An isoleucine on one helix of the target, a bacterial GIY-YIG domain-containing protein, offered a branched, nonpolar side chain at a site formed from helices, strands and loops. A nanobody directed at this site was mutated in successive rounds, each variant being made from and compared with the best design so far, the incumbent. All structures and outcomes described here were computed predictions and were not verified by measurement.

Target sequence: MGTRQYWTYILVSGSGNAMYIGVTNDLERRIWEHRNGQGSEFARKYRATRLVYAEEYDNPNDAIAREKQLKGWRRERKNELVRTINPEFRDLMPSE

Starting nanobody: EVQLVESGGGLVQAGGSLRLSCVASGITKPSFNLAWYRQPPGNERDWVATILLSNALEADSVKGRFTVSRDNAKNTLYLQMNSLEPEDTATYYCWDVHRGIWGQGTLVTVSS

This is the structural model for those sequences.
């Protein structure tokens, strides 16, 4: 049996004001979808397309549980999480 | 229990090189995000480098001199430190962001 990878990830808008949290089994395709207006309605509306954080999992239930946890956090706590490993909020999957 | 163990520290002259390892042991499901921090004597811990997805991210103060890499088969994060300067003297720590766990640290001393 092949082992699949799952990702819980965080996108921000260009200004950083909008933040989107999602789960996927194909992060590159999902980011492409977000950047091409084929992601979630929220991410599309606020142009949340810069990938600033991700966690990888072997089990989709763990990734989904983490997504729910993060969505319940206040924005500053989510910012603190990102800063622990990406203090400059760099794009982890630059388009070029 | 997940455990982080750093190794590879020591005394080295300025201009020299060291390679640090951080081994994550125990069953790590879900997978982990690991980062290198360092604590200079008398100072706070500062972020040094991390690998996130396929991206190596390094603090500006070490960019070009330090290289972070990961071996997923061994659950090991590496920090290759070149062109060491006395300012790099610190205890270097591995940190698991998901679990909030620090390793014990490994001391690096760079003499002039």

Residues were numbered sequentially along each chain, without an antibody numbering scheme. Every mutation was in the binder.

## Round 1: Trp95Gln

The Trp95Gln variant's affinity for the target was estimated to be far lower than that of the incumbent, the starting design. Trp95, in CDR3, had packed against the target's Thr84, whereas the variant could not be placed with confidence. Glutamine probably lacked the broad ring surface needed to cover the threonine, and the mutation was discarded.

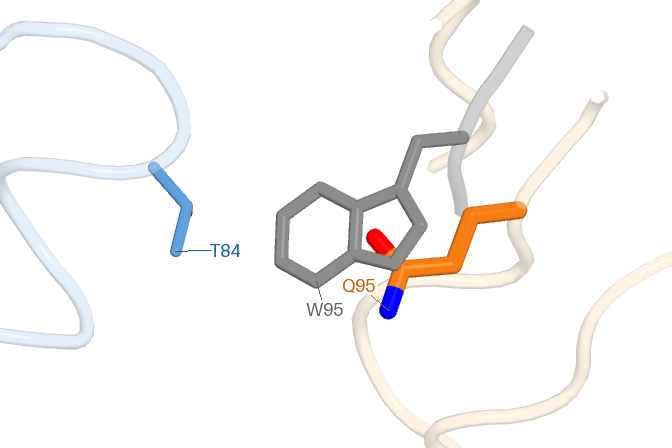
Trp95Gln beside the target's Thr84, with the old side chain in gray, the new one in orange and target residues in blue. Dashes in these pictures mark polar contacts in a single prediction; the description keeps to bonds found in a majority of the models.

## Round 2: Leu52Lys

In silico, Leu52Lys lowered affinity sharply and was not kept. Leu52, in CDR2, had rested on the target's Ile85 and Leu92, and no reliable binding mode emerged with lysine. A charge between two hydrocarbon side chains would lose water without gaining a partner, a plausible cause of the decline.

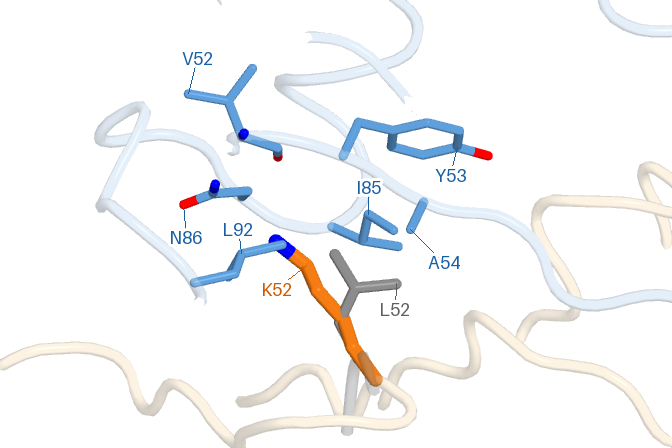
Leu52Lys overlaid on the incumbent's pose, with target residues including Tyr53, Ile85 and Leu92.

## Round 3: Thr50Pro

Thr50Pro was predicted to be a severe impairment and was dropped. Thr50, in CDR2, had packed on the target's Ile85; the variant's position on the target was uncertain. Proline removes both a hydroxyl and a backbone NH and restricts the chain, so it may have distorted this part of the binding surface.

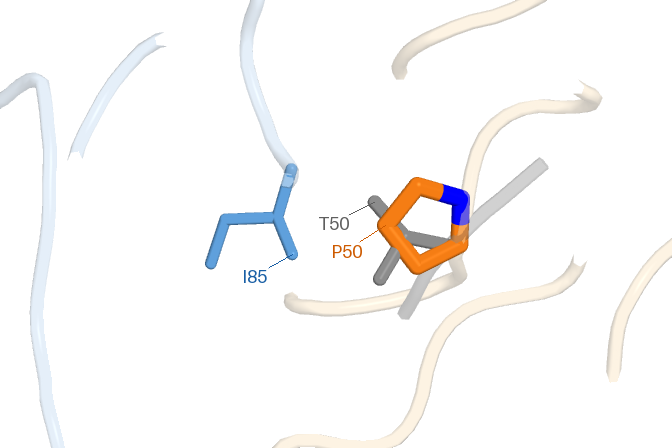
Thr50Pro overlaid on the incumbent's pose, next to the target's Ile85.

## Round 4: Lys29Tyr + Asn33Tyr

The affinity of Lys29Tyr + Asn33Tyr was estimated to be lower than the incumbent's, and the pair was rejected. In CDR1, Lys29 had formed a salt bridge with the target's Asp58. Asn33 had hydrogen-bonded to the target's Tyr53 and the backbone of Ala54 while packing on Glu55 and Ile85. The variant gave no dependable complex. Either the lost charge or a bulky ring in place of the compact amide could have been responsible.

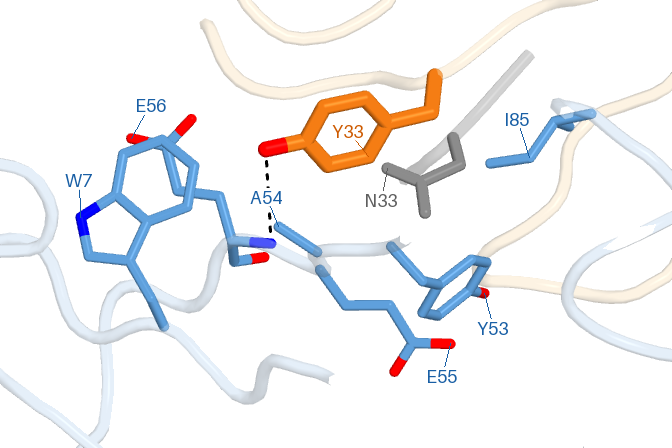
Asn33Tyr among target residues including Tyr53, Ala54, Glu55 and Ile85.

## Round 5: Ser31Asp

In the model, Ser31Asp left affinity about unchanged and was not adopted. Ser31, in CDR1, had packed on the target's Glu56 and shared a backbone-to-backbone hydrogen bond with it. Aspartate held no lasting contact, perhaps because the two acids repelled each other.

Elsewhere, the binder's Tyr37, Trp47 and Val97 gained contacts with the target's Thr84, Ile85 backbone and Tyr53, respectively. Its Pro30, Asn33 and Leu52 each lost one, and these shifts may have cancelled out.

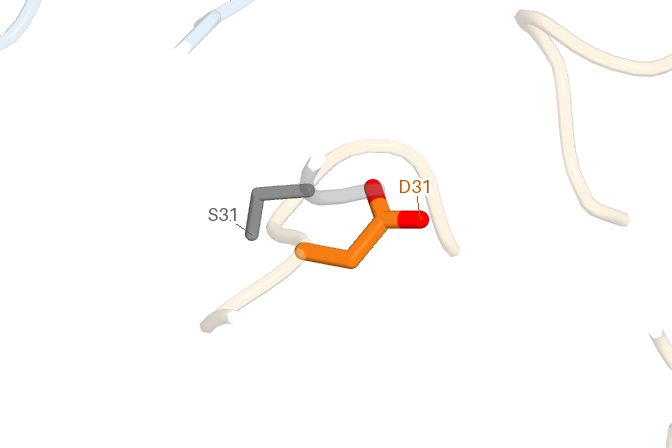
Ser31Asp with the earlier binder overlaid on the new pose, where no target residue lay close enough to be drawn.

## Round 6: Lys29His + Thr50Leu

Lys29His + Thr50Leu registered as a large predicted impairment and was discarded. The variant had no well-defined placement. Histidine, mostly neutral, was a poor substitute for the lysine paired with the target's Asp58, and leucine added bulk where Thr50 had met the target's Ile85. Both positions had now featured in two unfavorable variants, but this pairing could not apportion the loss.

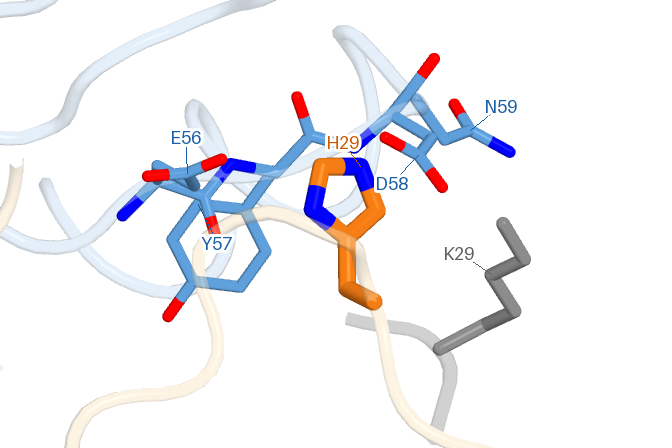
Lys29His overlaid on the incumbent's pose, near the target's Glu56, Tyr57, Asp58 and Asn59.

## Round 7: Leu52Tyr

The Leu52Tyr variant's computed affinity fell below the incumbent's, and leucine was retained. No trustworthy arrangement replaced its packing on the target's Ile85 and Leu92. Like lysine, tyrosine carries a polar tip, which may have been ill suited to this nonpolar patch.

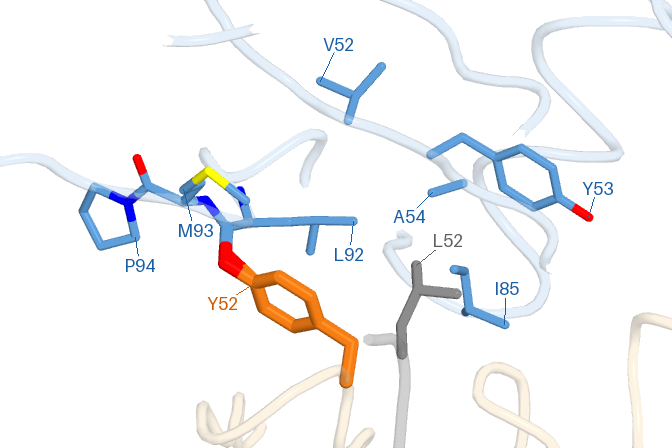
Leu52Tyr with target residues including Tyr53, Ala54, Ile85 and Leu92.

## Round 8: Trp95Lys

In silico, Trp95Lys reduced affinity and was rejected. The tryptophan that had covered the target's Thr84 was gone, and the modelled complex was again unreliable. With glutamine and lysine both disfavored, the results suggested that a flexible, polar-ended chain could not stand in for the rigid indole.

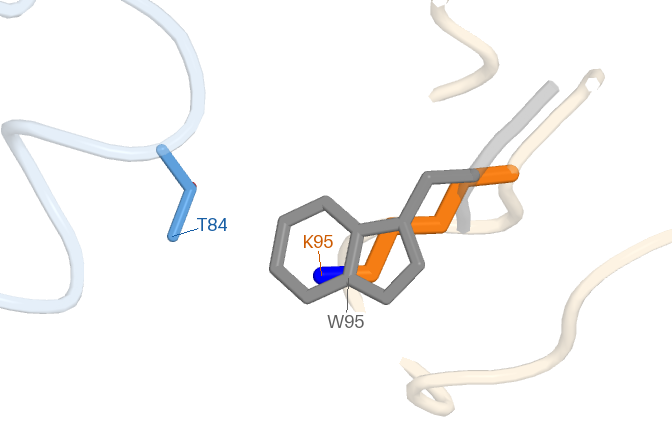
Trp95Lys beside the target's Thr84.

## Round 9: Leu53Met

Leu53Met was a probable wash for predicted binding, so the incumbent stood. The binder's Leu53, in CDR2, had packed on the target's Leu27, Leu51, Ala54 and Leu92. Methionine kept only Leu27, and the binder's Asn33 lost its hydrogen bond to the target's Tyr53. The contacts did not explain why this cost so little, although the side chain did remain nonpolar.

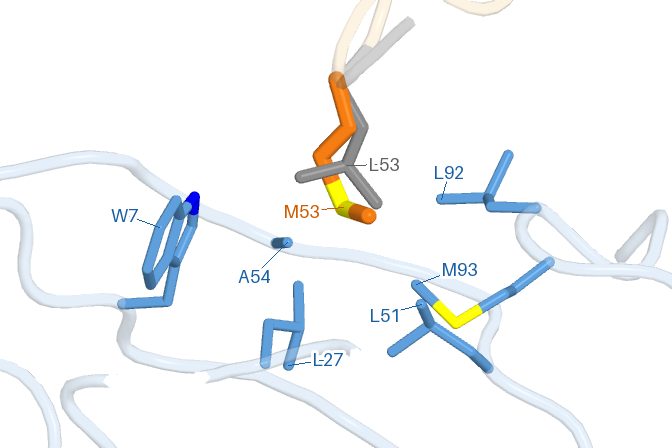
Leu53Met among target residues including Leu27, Leu51, Ala54 and Leu92.

## Round 10: Leu52Val + Val97Thr

The affinity of Leu52Val + Val97Thr was estimated to be close to the incumbent's, and neither mutation was carried forward. The shorter Val52 still reached the target's Leu92 but no longer Ile85. In CDR3, Val97 had packed on the target's Thr84 and Ile85; threonine kept Ile85 and hydrogen-bonded to the target's Tyr53. The new bond may have offset the reduced packing.

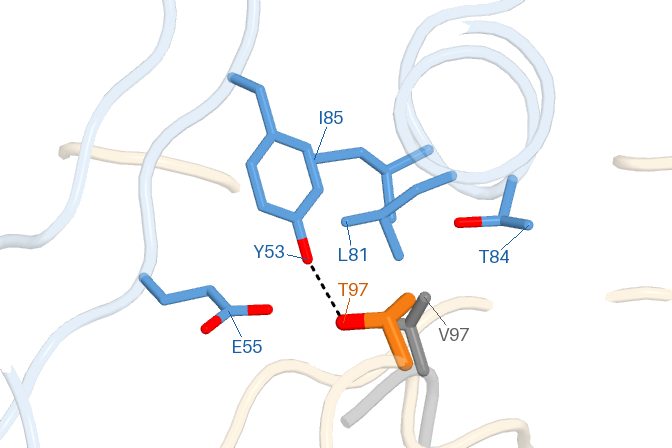
Val97Thr with target residues including Tyr53, Thr84 and Ile85.

## Round 11: Phe32Leu + Leu52Phe

In the model, Phe32Leu + Leu52Phe made little difference to affinity, and the pair was set aside. Phe32, in CDR1, had only grazed the target's Glu56, whereas leucine packed on Trp7 and Glu56 and bonded to the latter through its own backbone. Phe52 gave up the target's Ile85 but spread across Trp7, Leu27, Leu51, Ala54 and Leu92.

The binder's Val97 gained packing on the target's Tyr53, but its Pro30, Asn33 and Leu53 lost contacts with Tyr57, Tyr53 and Leu27, respectively. Phe52 thus appeared partly to take over surface already covered. Position 52 had accommodated valine and phenylalanine, though each only alongside a second mutation.

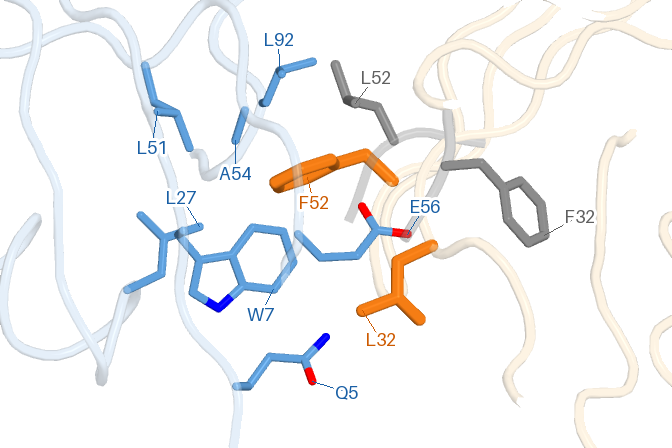
Phe32Leu + Leu52Phe with target residues including Trp7, Leu27, Leu51, Glu56 and Leu92.

## Round 12: Asn33Trp + Leu57Asn

Asn33Trp + Leu57Asn was a predicted impairment and was not kept. No convincing complex was obtained. Tryptophan displaced the amide that had bonded to the target's Tyr53 and Ala54, while asparagine replaced a CDR2 leucine that had packed on the target's Asn86 and Leu92. Crowding at position 33 would also fit round 4, but neither round isolated it.

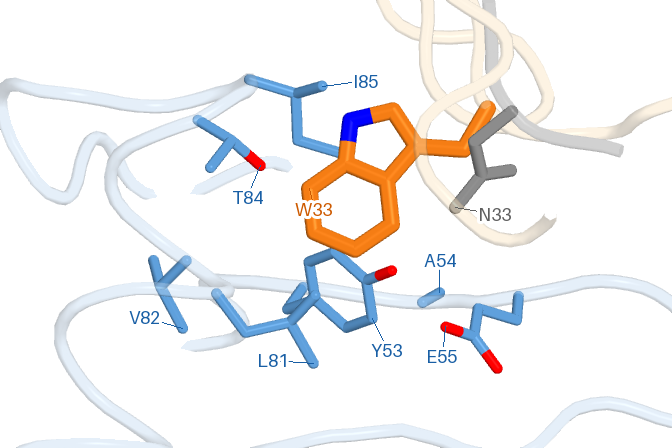
Asn33Trp overlaid on the incumbent's pose, with target residues including Tyr53, Ala54, Glu55 and Ile85.

## Round 13: Gly100Glu

The Gly100Glu variant's affinity was estimated to be higher than the incumbent's, and it became the new incumbent. Gly100, in CDR3, had made no sustained contact. Glutamate just reached the target's helical Arg77, and the binder's Val97 gained packing on the target's Tyr53. Attraction between opposite charges was a reasonable explanation, although the direct contact was marginal.

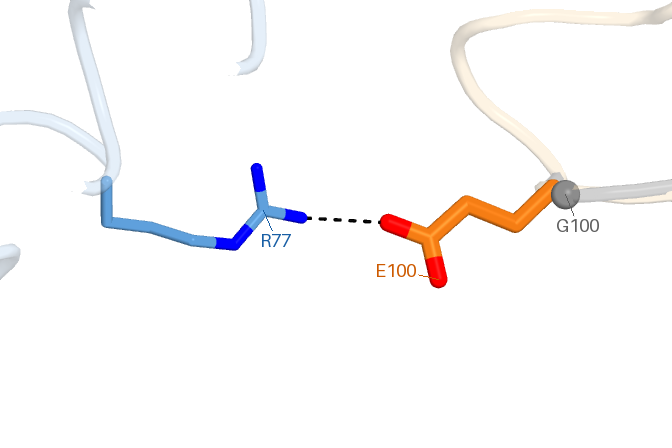
Gly100Glu near the target's Arg77.

## Round 14: His98Ile

In silico, His98Ile raised affinity and was carried forward together with Glu100. In the incumbent, His98 of CDR3 had hydrogen-bonded to and packed on the target's Arg66. Isoleucine instead lay against the target's Glu55, while the binder's Ser31 lost its packing on the target's Glu56. The contacts did not clearly explain the gain; an exposed hydrogen bond may have been worth less than packing along the glutamate's hydrocarbon stem.

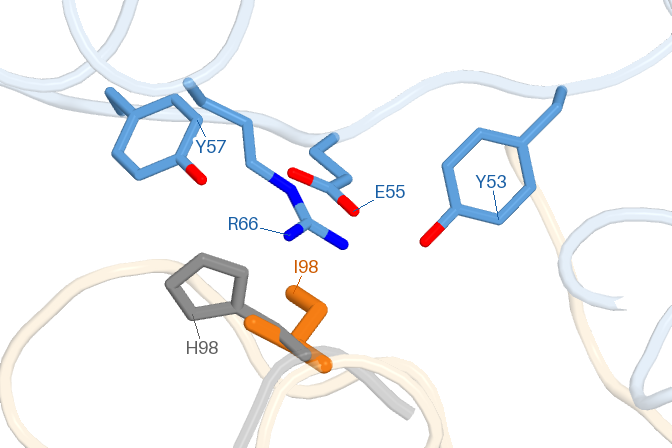
His98Ile with the target's Tyr53, Glu55, Tyr57 and Arg66.

## Round 15: Ser31Asn + Val97Ala

Ser31Asn + Val97Ala was a probable improvement in modelled binding, and both mutations joined the incumbent. Ser31 had by then only brushed the target's Glu56. Asparagine hydrogen-bonded to that residue's backbone and packed on the target's Tyr57; unlike the aspartate of round 5, it offered a donor group and no charge.

Val97 had packed on the target's Tyr53, Leu81 and Ile85, of which alanine kept only Ile85. The binder's Trp95 regained packing on the target's Thr84 and hydrogen-bonded to it, while the binder's Glu58 lost a backbone bond to the target's Arg90. The smaller residue may have let the tryptophan settle closer, but neither mutation could be credited alone.

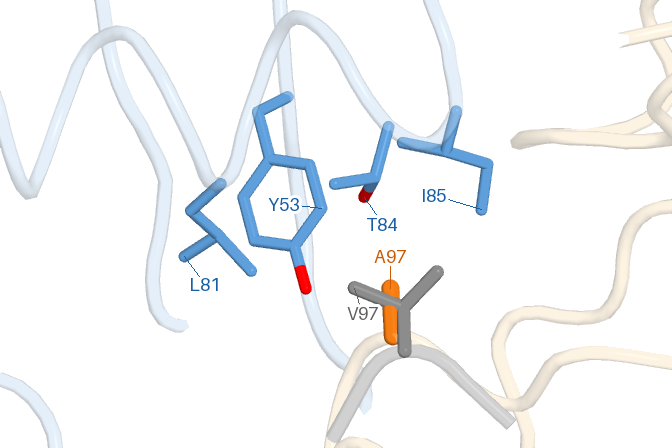
Val97Ala with the target's Tyr53, Leu81, Thr84 and Ile85.

## Round 16: Asn55Thr

The Asn55Thr variant's predicted affinity was close to the incumbent's, and asparagine was retained. Both residues at this CDR2 position packed on the target's Leu92 and hydrogen-bonded to its backbone, so either small polar side chain apparently sufficed. The binder's Leu53 lost contact with the target's Leu51 at no evident cost.

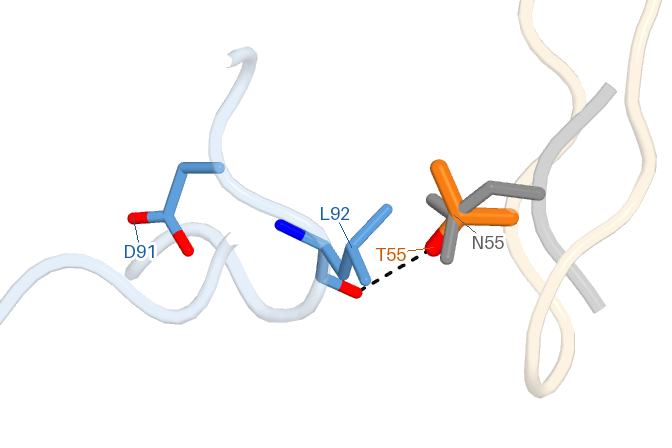
Asn55Thr beside the target's Asp91 and Leu92.

## The resulting design

The best design was that of round 15, carrying Ser31Asn + Val97Ala + His98Ile + Gly100Glu.

Final nanobody: EVQLVESGGGLVQAGGSLRLSCVASGITKPNFNLAWYRQPPGNERDWVATILLSNALEADSVKGRFTVSRDNAKNTLYLQMNSLEPEDTATYYCWDAIREIWGQGTLVTVSS

Its predicted binding was far better than that of the starting design, and its interface was modelled with confidence. The binder's Glu100 now formed a salt bridge with the target's Arg77, Lys29 paired with the target's Asp62 instead of Asp58, and Thr50 hydrogen-bonded to the backbone of the target's Ile85.

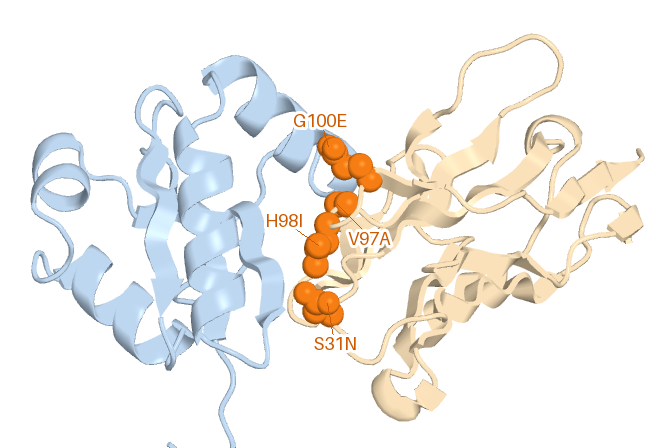
The final complex, with the target in pale blue, the binder in pale orange and the side chains that differ from the start as orange spheres.

## What the predictions favored

The predictions favored close coverage of the target's Thr84 and Ile85, provided by the binder's Trp95, Thr50 and a small residue at 97, supported by framework Tyr37. The patch around the target's Leu27, Leu51 and Leu92 suited nonpolar side chains at binder positions 52 and 53, with some latitude in shape.

Along the target's strand from Tyr53 to Tyr57, the preferred design placed neutral amides at binder positions 31 and 33 for backbone hydrogen bonds, and isoleucine at 98 for packing. A small polar residue at 55 served the backbone of the target's Leu92. Complementary charges completed the interface, with glutamate at 100 facing the target's Arg77 and lysine at 29 facing its aspartates.

The predictions argued against glutamine or lysine at 95, lysine or tyrosine at 52, and proline at 50. Large rings at 33, loss of Lys29, leucine at 50 and asparagine at 57 were also suspect, though each was tested only in combination.